# Antibody Fv variants against a Rha family transcriptional regulator

The target is a Rha family transcriptional regulator from Oxalobacteraceae.

Target sequence: MSKHLVEPGKVIELLGGNAKTAALCEVTPGAVSQWLHNGIPRTQLKYLRAVRPDVFGEAPAKRKRQRTPAPPP

Starting Fv, numbered sequentially along each chain: VH: QITLKESGPTLVKPTQTLTLTCTVSGFSVAERRVHWIRQPPGKALEWLGVIMLVDFKNYNAAFMSRLTITKDNSKNQVVLTMNNMDPVDTATYYCARKFARTMYLYYWGQGTLVTVSS VL: DIQMTQSPSSLSASVGDRVTITCKASQDIYSELAWYQQKPGKAPKLLIYDASSRATGVPDRFSGSGYGTDFTFTISSLQPEDIATYFCQQDADDEPTFGQGTKLEIK

Here is the predicted structure of the unmutated complex.
Amino acid sequence: MSKHLVEPGKVIELLGGNAKTAALCEVTPGAVSQWLHNGIPRTQLKYLRAVRPDVFGEAPAKRKRQRTPAPPP
Amino acid sequence: QITLKESGPTLVKPTQTLTLTCTVSGFSVAERRVHWIRQPPGKALEWLGVIMLVDFKNYNAAFMSRLTITKDNSKNQVVLTMNNMDPVDTATYYCARKFARTMYLYYWGQGTLVTVSS
Amino acid sequence: DIQMTQSPSSLSASVGDRVTITCKASQDIYSELAWYQQKPGKAPKLLIYDASSRATGVPDRFSGSGYGTDFTFTISSLQPEDIATYFCQQDADDEPTFGQGTKLEIK
């Protein structure tokens, strides 16, 4: 289990701080504070990489390469 | 006014696939996460999973092999699909949403009882 | 995941009694605990969030306390309309788990 592939404090800072991170992840600010000790939960980390790839030094996802893209008609 | 309502069959035979639809009003499924929870008669609530923005999902590990949650933003609906139903899956199924200030499940549908029997 | 152990499983009390229900978490959840009331045939109703905060419209006789792993829910003076099952829920790791519930009956 790799909850610590990224530094939680830096991710939270780049997301705009504790309150904004909590709202984005639909958890309490207290839960976000706990991530500094426990790491960001794996499912939240996957979610954050998808919605804010810029925070992880990634190009914005346009095709969702993990899923079959729908071809245009 | 925020509401959620579960709909679908109330009787399913063993091995069949259950499909339930949660229709929401007062918010968009594109903007808020929707959870599915079930309750077997006389037993504890069991969290099944959540669908997030951009169709990310998190499932309870006990159910993930046969559980799928999808959504249709244009219809404002979330769909629960559970394969290979068994009589032990008899339960009331709820969809629910957190309240922003508390971030705990506050808005619940009325629930729908699904009975699995021959 | 985080296991919630709730006690007692059932409780019988008289109108006016003080009722206490406890939940224990298998690991530190700080104050990330909610209490729900569920009446027969109805969806759960949130009473207490963040261990001790009352949700809007919840009467003062309902209270919660605790931090870490040990949590208490109290009804200070039991009323007839309080017949229900009560249960705790944690969501510290975004995978909520629930206590098994306490069925409360009036003598």

All structures and binding outcomes here come from computation, and none has been measured.

## Round 1: heavy-chain L53Y

Heavy-chain L53Y is predicted to weaken binding relative to the starting design, our baseline. The leucine sits in CDR-H2 against Y47, on a target helix. With tyrosine the complex has no dependable pose, so we can only infer that the larger ring fits poorly beside Y47.

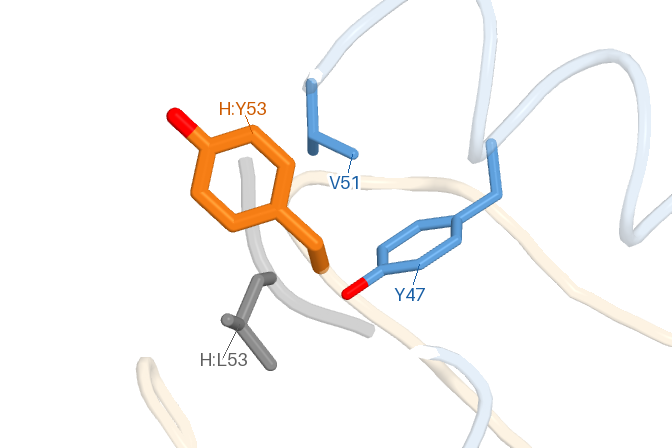
Heavy-chain L53Y, with the old side chain in gray, the new one in orange, and target Y47 and V51 in blue. Here and below, any dashes link polar atoms that lie close in one sampled model; the text counts only contacts that most of the models share.

## Round 2: heavy-chain R33Y

With heavy-chain R33Y, predicted affinity decreases. This CDR-H1 arginine lies against target C25, E26 and Y47 and hydrogen-bonds to Q44 and the C25 backbone, while its own backbone bonds to E26. A rigid ring may suit these surroundings less well than flexible arginine, but the variant cannot be placed reliably.

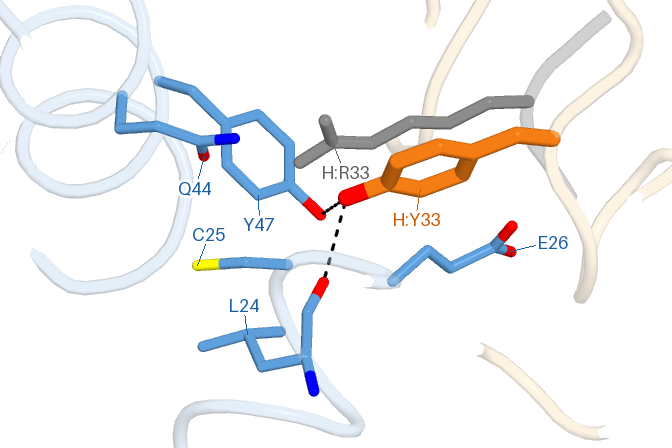
Heavy-chain R33Y beside target C25, E26, Q44 and Y47.

## Round 3: heavy-chain R33A

Heavy-chain R33A leaves computed binding about level and is not adopted. Alanine keeps only the backbone hydrogen bond to target E26. As the pose shifts, heavy-chain F56 trades target A50 for T43, heavy-chain V54 picks up A50, and light-chain Y30 hydrogen-bonds to target N38. The arginine side chain looks dispensable, perhaps because these contacts compensate.

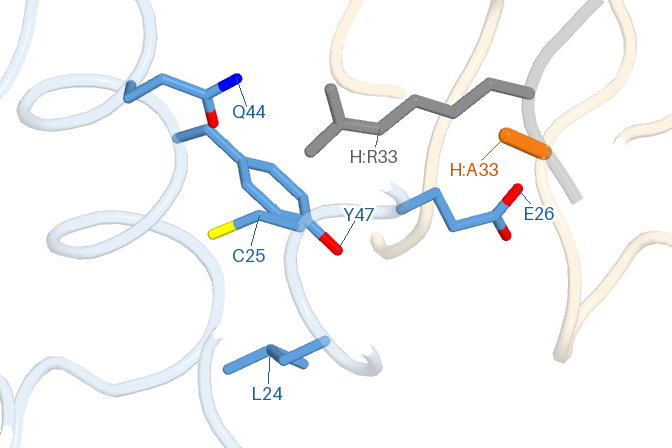
Heavy-chain R33A with target C25, E26, Q44 and Y47.

## Round 4: heavy-chain R33L

The heavy-chain R33L variant underperforms in silico. Its position on the target is uncertain. Leucine cannot make arginine's side-chain hydrogen bonds, and in this background it may also be too bulky to allow the adjustment seen with alanine.

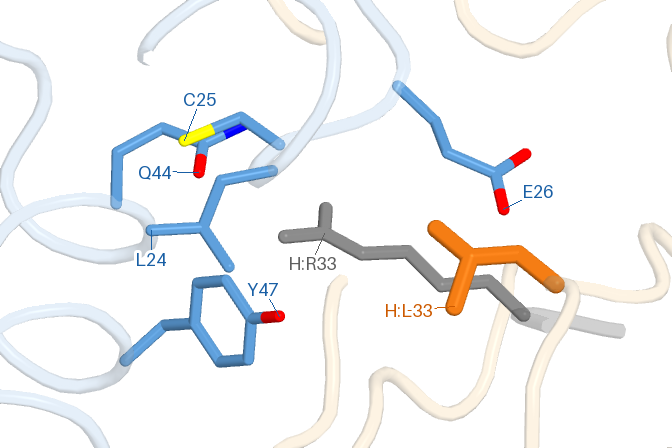
Heavy-chain R33L near target C25, E26, Q44 and Y47.

## Round 5: heavy-chain K98V

Computed binding goes down with heavy-chain K98V. The CDR-H3 lysine donates a hydrogen bond to the backbone of E26, in a target loop. Valine's short side chain has no donor, a plausible cause, though the model gives no trustworthy arrangement to inspect.

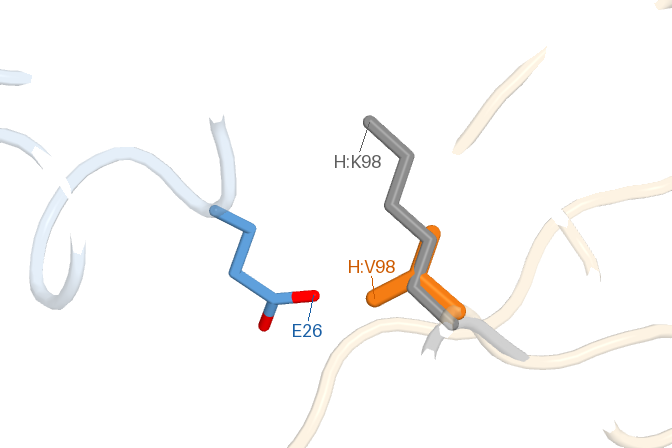
Heavy-chain K98V laid onto the baseline pose, with target E26.

## Round 6: heavy-chain D55Y

The Fv carrying heavy-chain D55Y is predicted to bind worse. This CDR-H2 aspartate has no persistent target contact, and the tyrosine variant finds no convincing pose, so the contacts do not explain the loss.

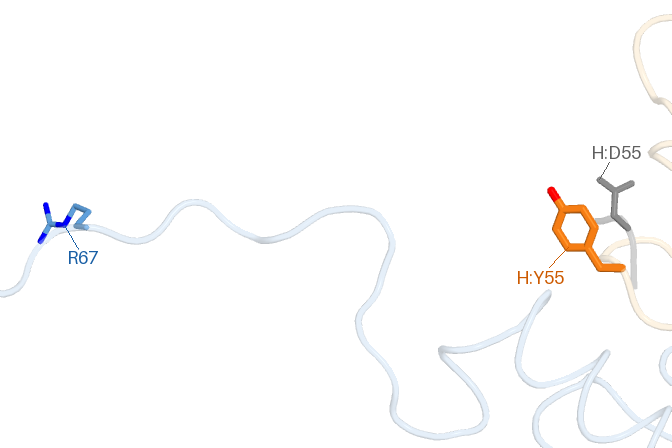
Heavy-chain D55Y shown with target R67.

## Round 7: heavy-chain K98Q + M103I

Predicted affinity decreases with heavy-chain K98Q + M103I. Both CDR-H3 residues engage the same target loop, lysine bonding to the E26 backbone and methionine lying along E26, V27 and T28. Glutamine lacks the charge, and branched isoleucine may follow the loop less readily. The new contacts are uncertain, and we cannot blame either change alone.

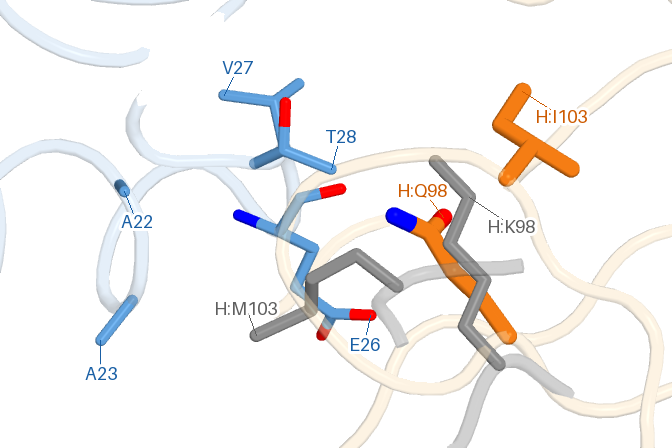
Heavy-chain K98Q + M103I superposed on the baseline pose, with target A23, E26, V27 and T28.

## Round 8: heavy-chain R33N + F56M

Together, heavy-chain R33N + F56M are predicted to weaken binding. The pair shortens the side chain that reaches target Q44 and removes a CDR-H2 ring resting on the helical target residues K46, Y47 and A50. Either could matter, and no reliable complex emerges.

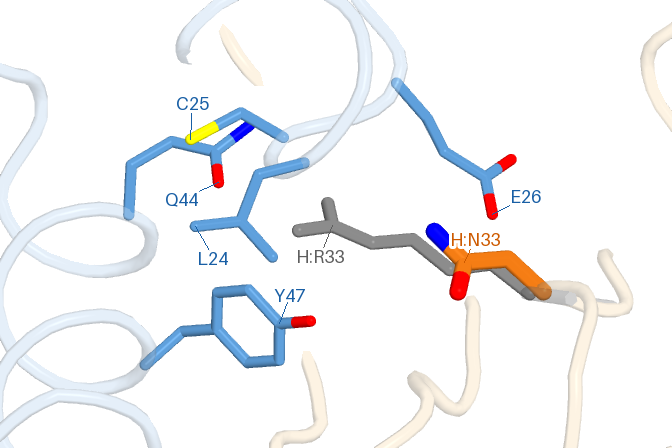
Heavy-chain R33N overlaid on the baseline pose, with target C25, E26, Q44 and Y47.

## Round 9: heavy-chain K98N

Heavy-chain K98N underperforms the baseline in silico. Again the pose is unresolved. Asparagine can donate a hydrogen bond, but it is short and neutral. Taken with valine and glutamine, this suggests that the bond to the target E26 backbone depends on lysine's reach, its charge, or both.

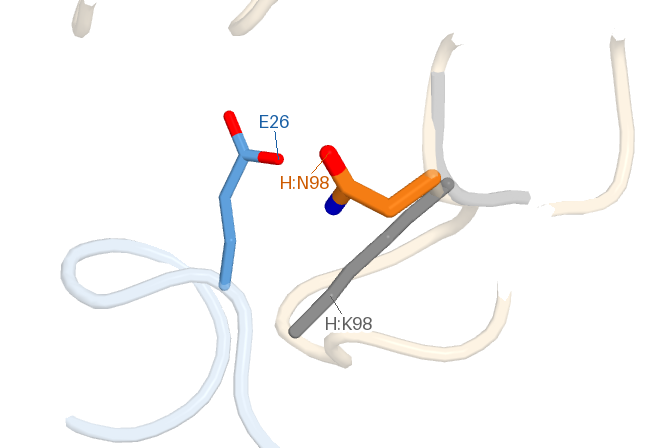
Heavy-chain K98N placed on the baseline pose beside target E26.

## Round 10: heavy-chain F56W

Predicted affinity is essentially unchanged by heavy-chain F56W, so phenylalanine stays. Tryptophan still covers target K46 and Y47, gives up A50, and hydrogen-bonds to the T43 backbone. Light-chain Y30 gains a bond to target N38, but heavy-chain R32 loses its salt bridge to target E26, and light-chain E32 its packing against target T28. The gains and losses seem to cancel.

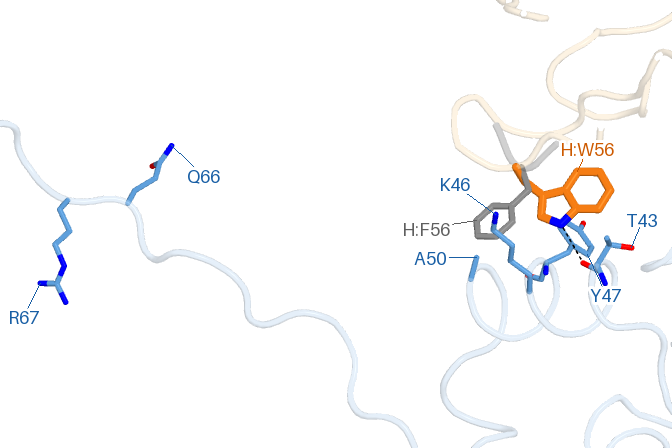
Heavy-chain F56W with target T43, K46, Y47 and A50.

## Round 11: heavy-chain L53S

Heavy-chain L53S is predicted to strengthen binding and enters the baseline. Serine replaces leucine's nonpolar contact with target Y47 by a hydrogen bond. The pose moves, bringing heavy-chain V54 against Y47 and heavy-chain Y104 against target T28, while the salt bridge from heavy-chain R32 to target E26 disappears. Given the tyrosine result, a small polar residue seems to suit this spot.

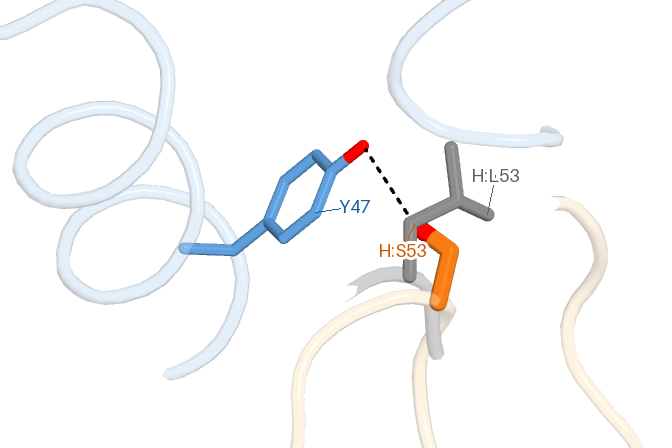
Heavy-chain L53S next to target Y47.

## Round 12: heavy-chain R33F

Computed binding goes down sharply with heavy-chain R33F. Phenylalanine cannot supply arginine's hydrogen bonds to target Q44 and the C25 backbone, and no credible pose results. Alanine lost those bonds without penalty earlier, so poor accommodation of the ring in this background is the likelier reason.

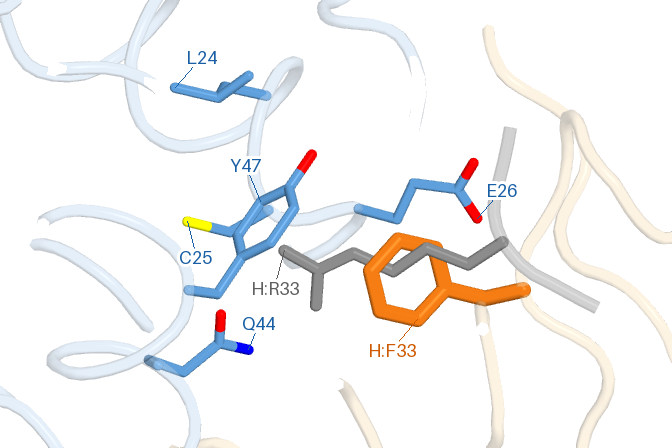
Heavy-chain R33F alongside target C25, E26, Q44 and Y47.

## Round 13: light-chain D91Q

With light-chain D91Q, predicted affinity increases, and the change is carried forward. The CDR-L3 aspartate has no lasting target contact, and glutamine only grazes target T28 in a shifted pose. So little contact hardly explains the gain; removing a negative charge near the interface may contribute.

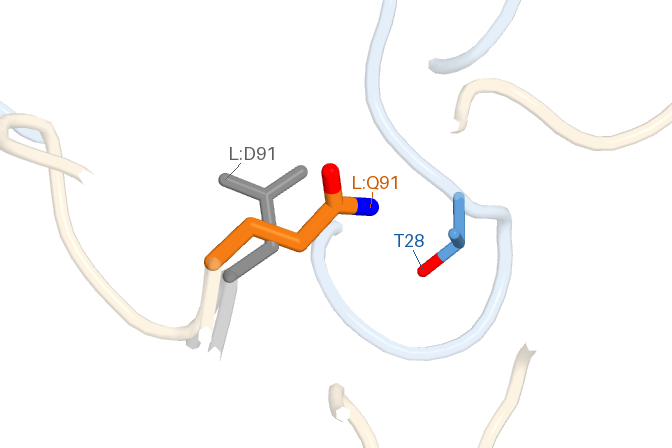
Light-chain D91Q with target T28.

## Round 14: light-chain Y30N

The light-chain Y30N variant is predicted to bind far worse. In the baseline, this CDR-L1 tyrosine leans on target Q34 and hydrogen-bonds to N38. Asparagine just brushes Q34, and the Fv shifts, with light-chain E32 now meeting target G30. The ring's length and broad surface are probably needed to engage this helix.

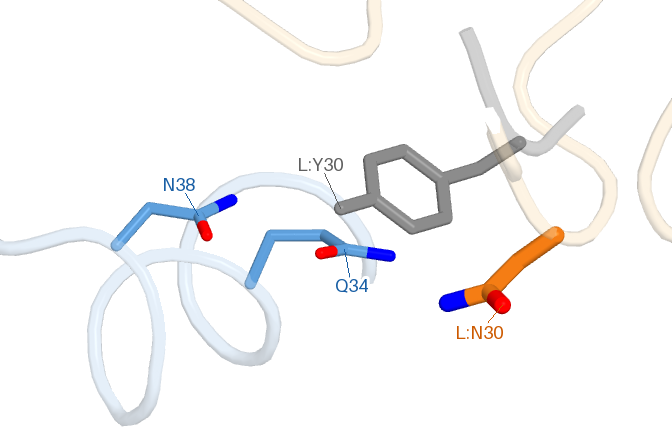
Light-chain Y30N beside target Q34 and N38.

## Round 15: heavy-chain R33F

Repeated on the baseline containing light-chain Q91, heavy-chain R33F again decreases predicted affinity steeply. Arginine's network around target C25, E26, Q44 and Y47 gives way to an ill-defined complex. The light-chain change evidently does not make the ring acceptable.

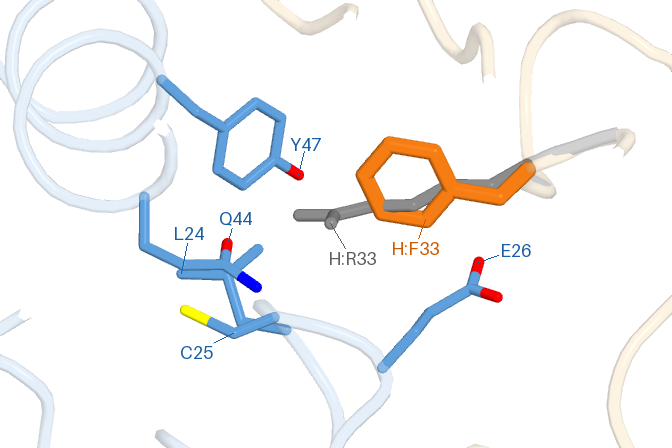
Heavy-chain R33F laid onto the baseline pose, with target C25, E26, Q44 and Y47.

## Round 16: heavy-chain R33G + F99D

Heavy-chain R33G + F99D outperforms in silico and becomes the baseline. Glycine retains just the backbone hydrogen bond to target E26, and position 99 in CDR-H3 has no consistent target contact before or after. The Fv resettles, adding packing from heavy-chain M52 to target E26, and from heavy-chain F56 and light-chain D94 to target T43. Removing arginine may let the neighbors approach, or aspartate may alter CDR-H3, but neither change is tested alone.

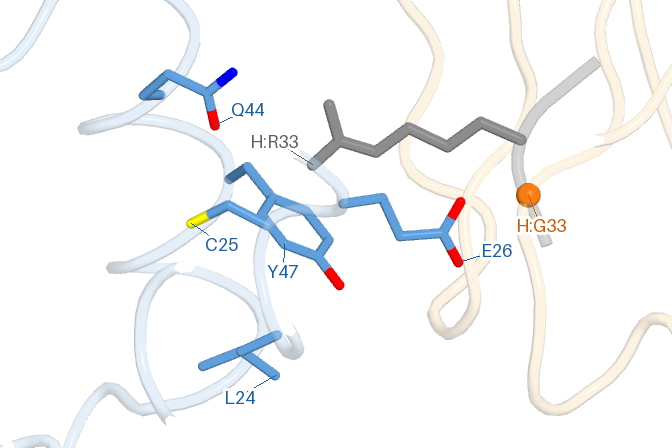
Heavy-chain R33G with target C25, E26, Q44 and Y47.

## Round 17: heavy-chain G33F + Y106A

Computed binding holds roughly steady with heavy-chain G33F + Y106A, and the baseline stands. Phenylalanine keeps the backbone bond to target E26 and nestles against C25, E26 and Y47. Position 106 in CDR-H3 has no stable target contact either way. Heavy-chain R32 regains its salt bridge, while heavy-chain M52 and F56 lose target E26 and T43, respectively.

A ring that was very costly twice is tolerated here. Heavy-chain D99, A106 or both may help accommodate it, so size alone cannot explain the behavior of position 33.

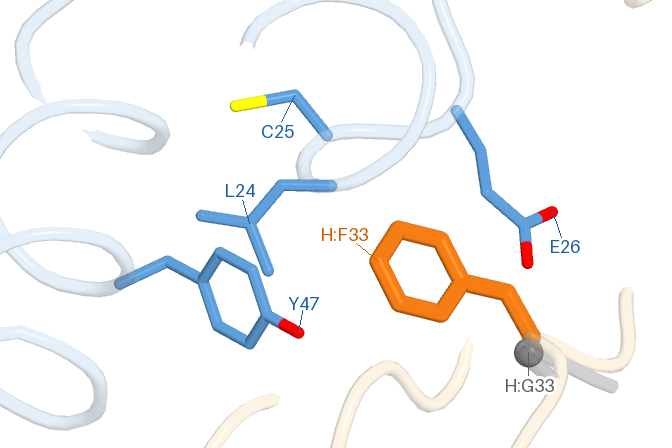
Heavy-chain G33F near target L24, C25, E26 and Y47.

## The best design and what the target favors

The best design overall comes from round 16 and carries heavy-chain R33G + L53S + F99D and light-chain D91Q. It is predicted to bind far better than the start, with a confidently modelled interface.

Final sequence: VH: QITLKESGPTLVKPTQTLTLTCTVSGFSVAERGVHWIRQPPGKALEWLGVIMSVDFKNYNAAFMSRLTITKDNSKNQVVLTMNNMDPVDTATYYCARKDARTMYLYYWGQGTLVTVSS VL: DIQMTQSPSSLSASVGDRVTITCKASQDIYSELAWYQQKPGKAPKLLIYDASSRATGVPDRFSGSGYGTDFTFTISSLQPEDIATYFCQQQADDEPTFGQGTKLEIK

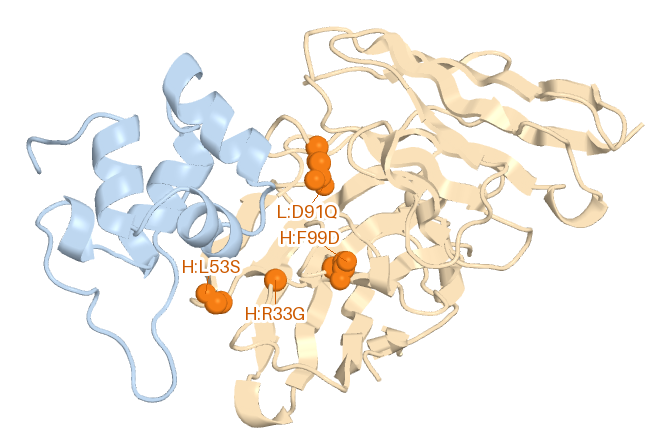
The whole final complex, with the target pale blue, the Fv pale orange, and side chains that differ from the start as orange spheres.

At the target's E26 to T28 loop, the predictions favor a long, positively charged donor at heavy-chain 98 and a backbone hydrogen bond from heavy-chain 33. Heavy-chain M103 and Y104 supply packing there, and light-chain E32 bonds to target T28 and the A31 backbone.

Along the target helix from T43 to V51, they favor a small hydrogen-bonding residue at heavy-chain 53 and accept either phenylalanine or tryptophan at heavy-chain 56. Heavy-chain M52 and V54 add nonpolar contact, while heavy-chain N58 and light-chain D94 meet target T43. At target Q34 and N38, the preferred partner is the ring and hydroxyl of light-chain Y30. Neutral glutamine is favored over aspartate at light-chain 91.

The predictions argue against shortening heavy-chain K98 or light-chain Y30, and against tyrosine at heavy-chain 53 or 55. At heavy-chain 33 they favor glycine paired with heavy-chain D99, and disfavor bulky hydrophobic replacements while CDR-H3 keeps its starting sequence.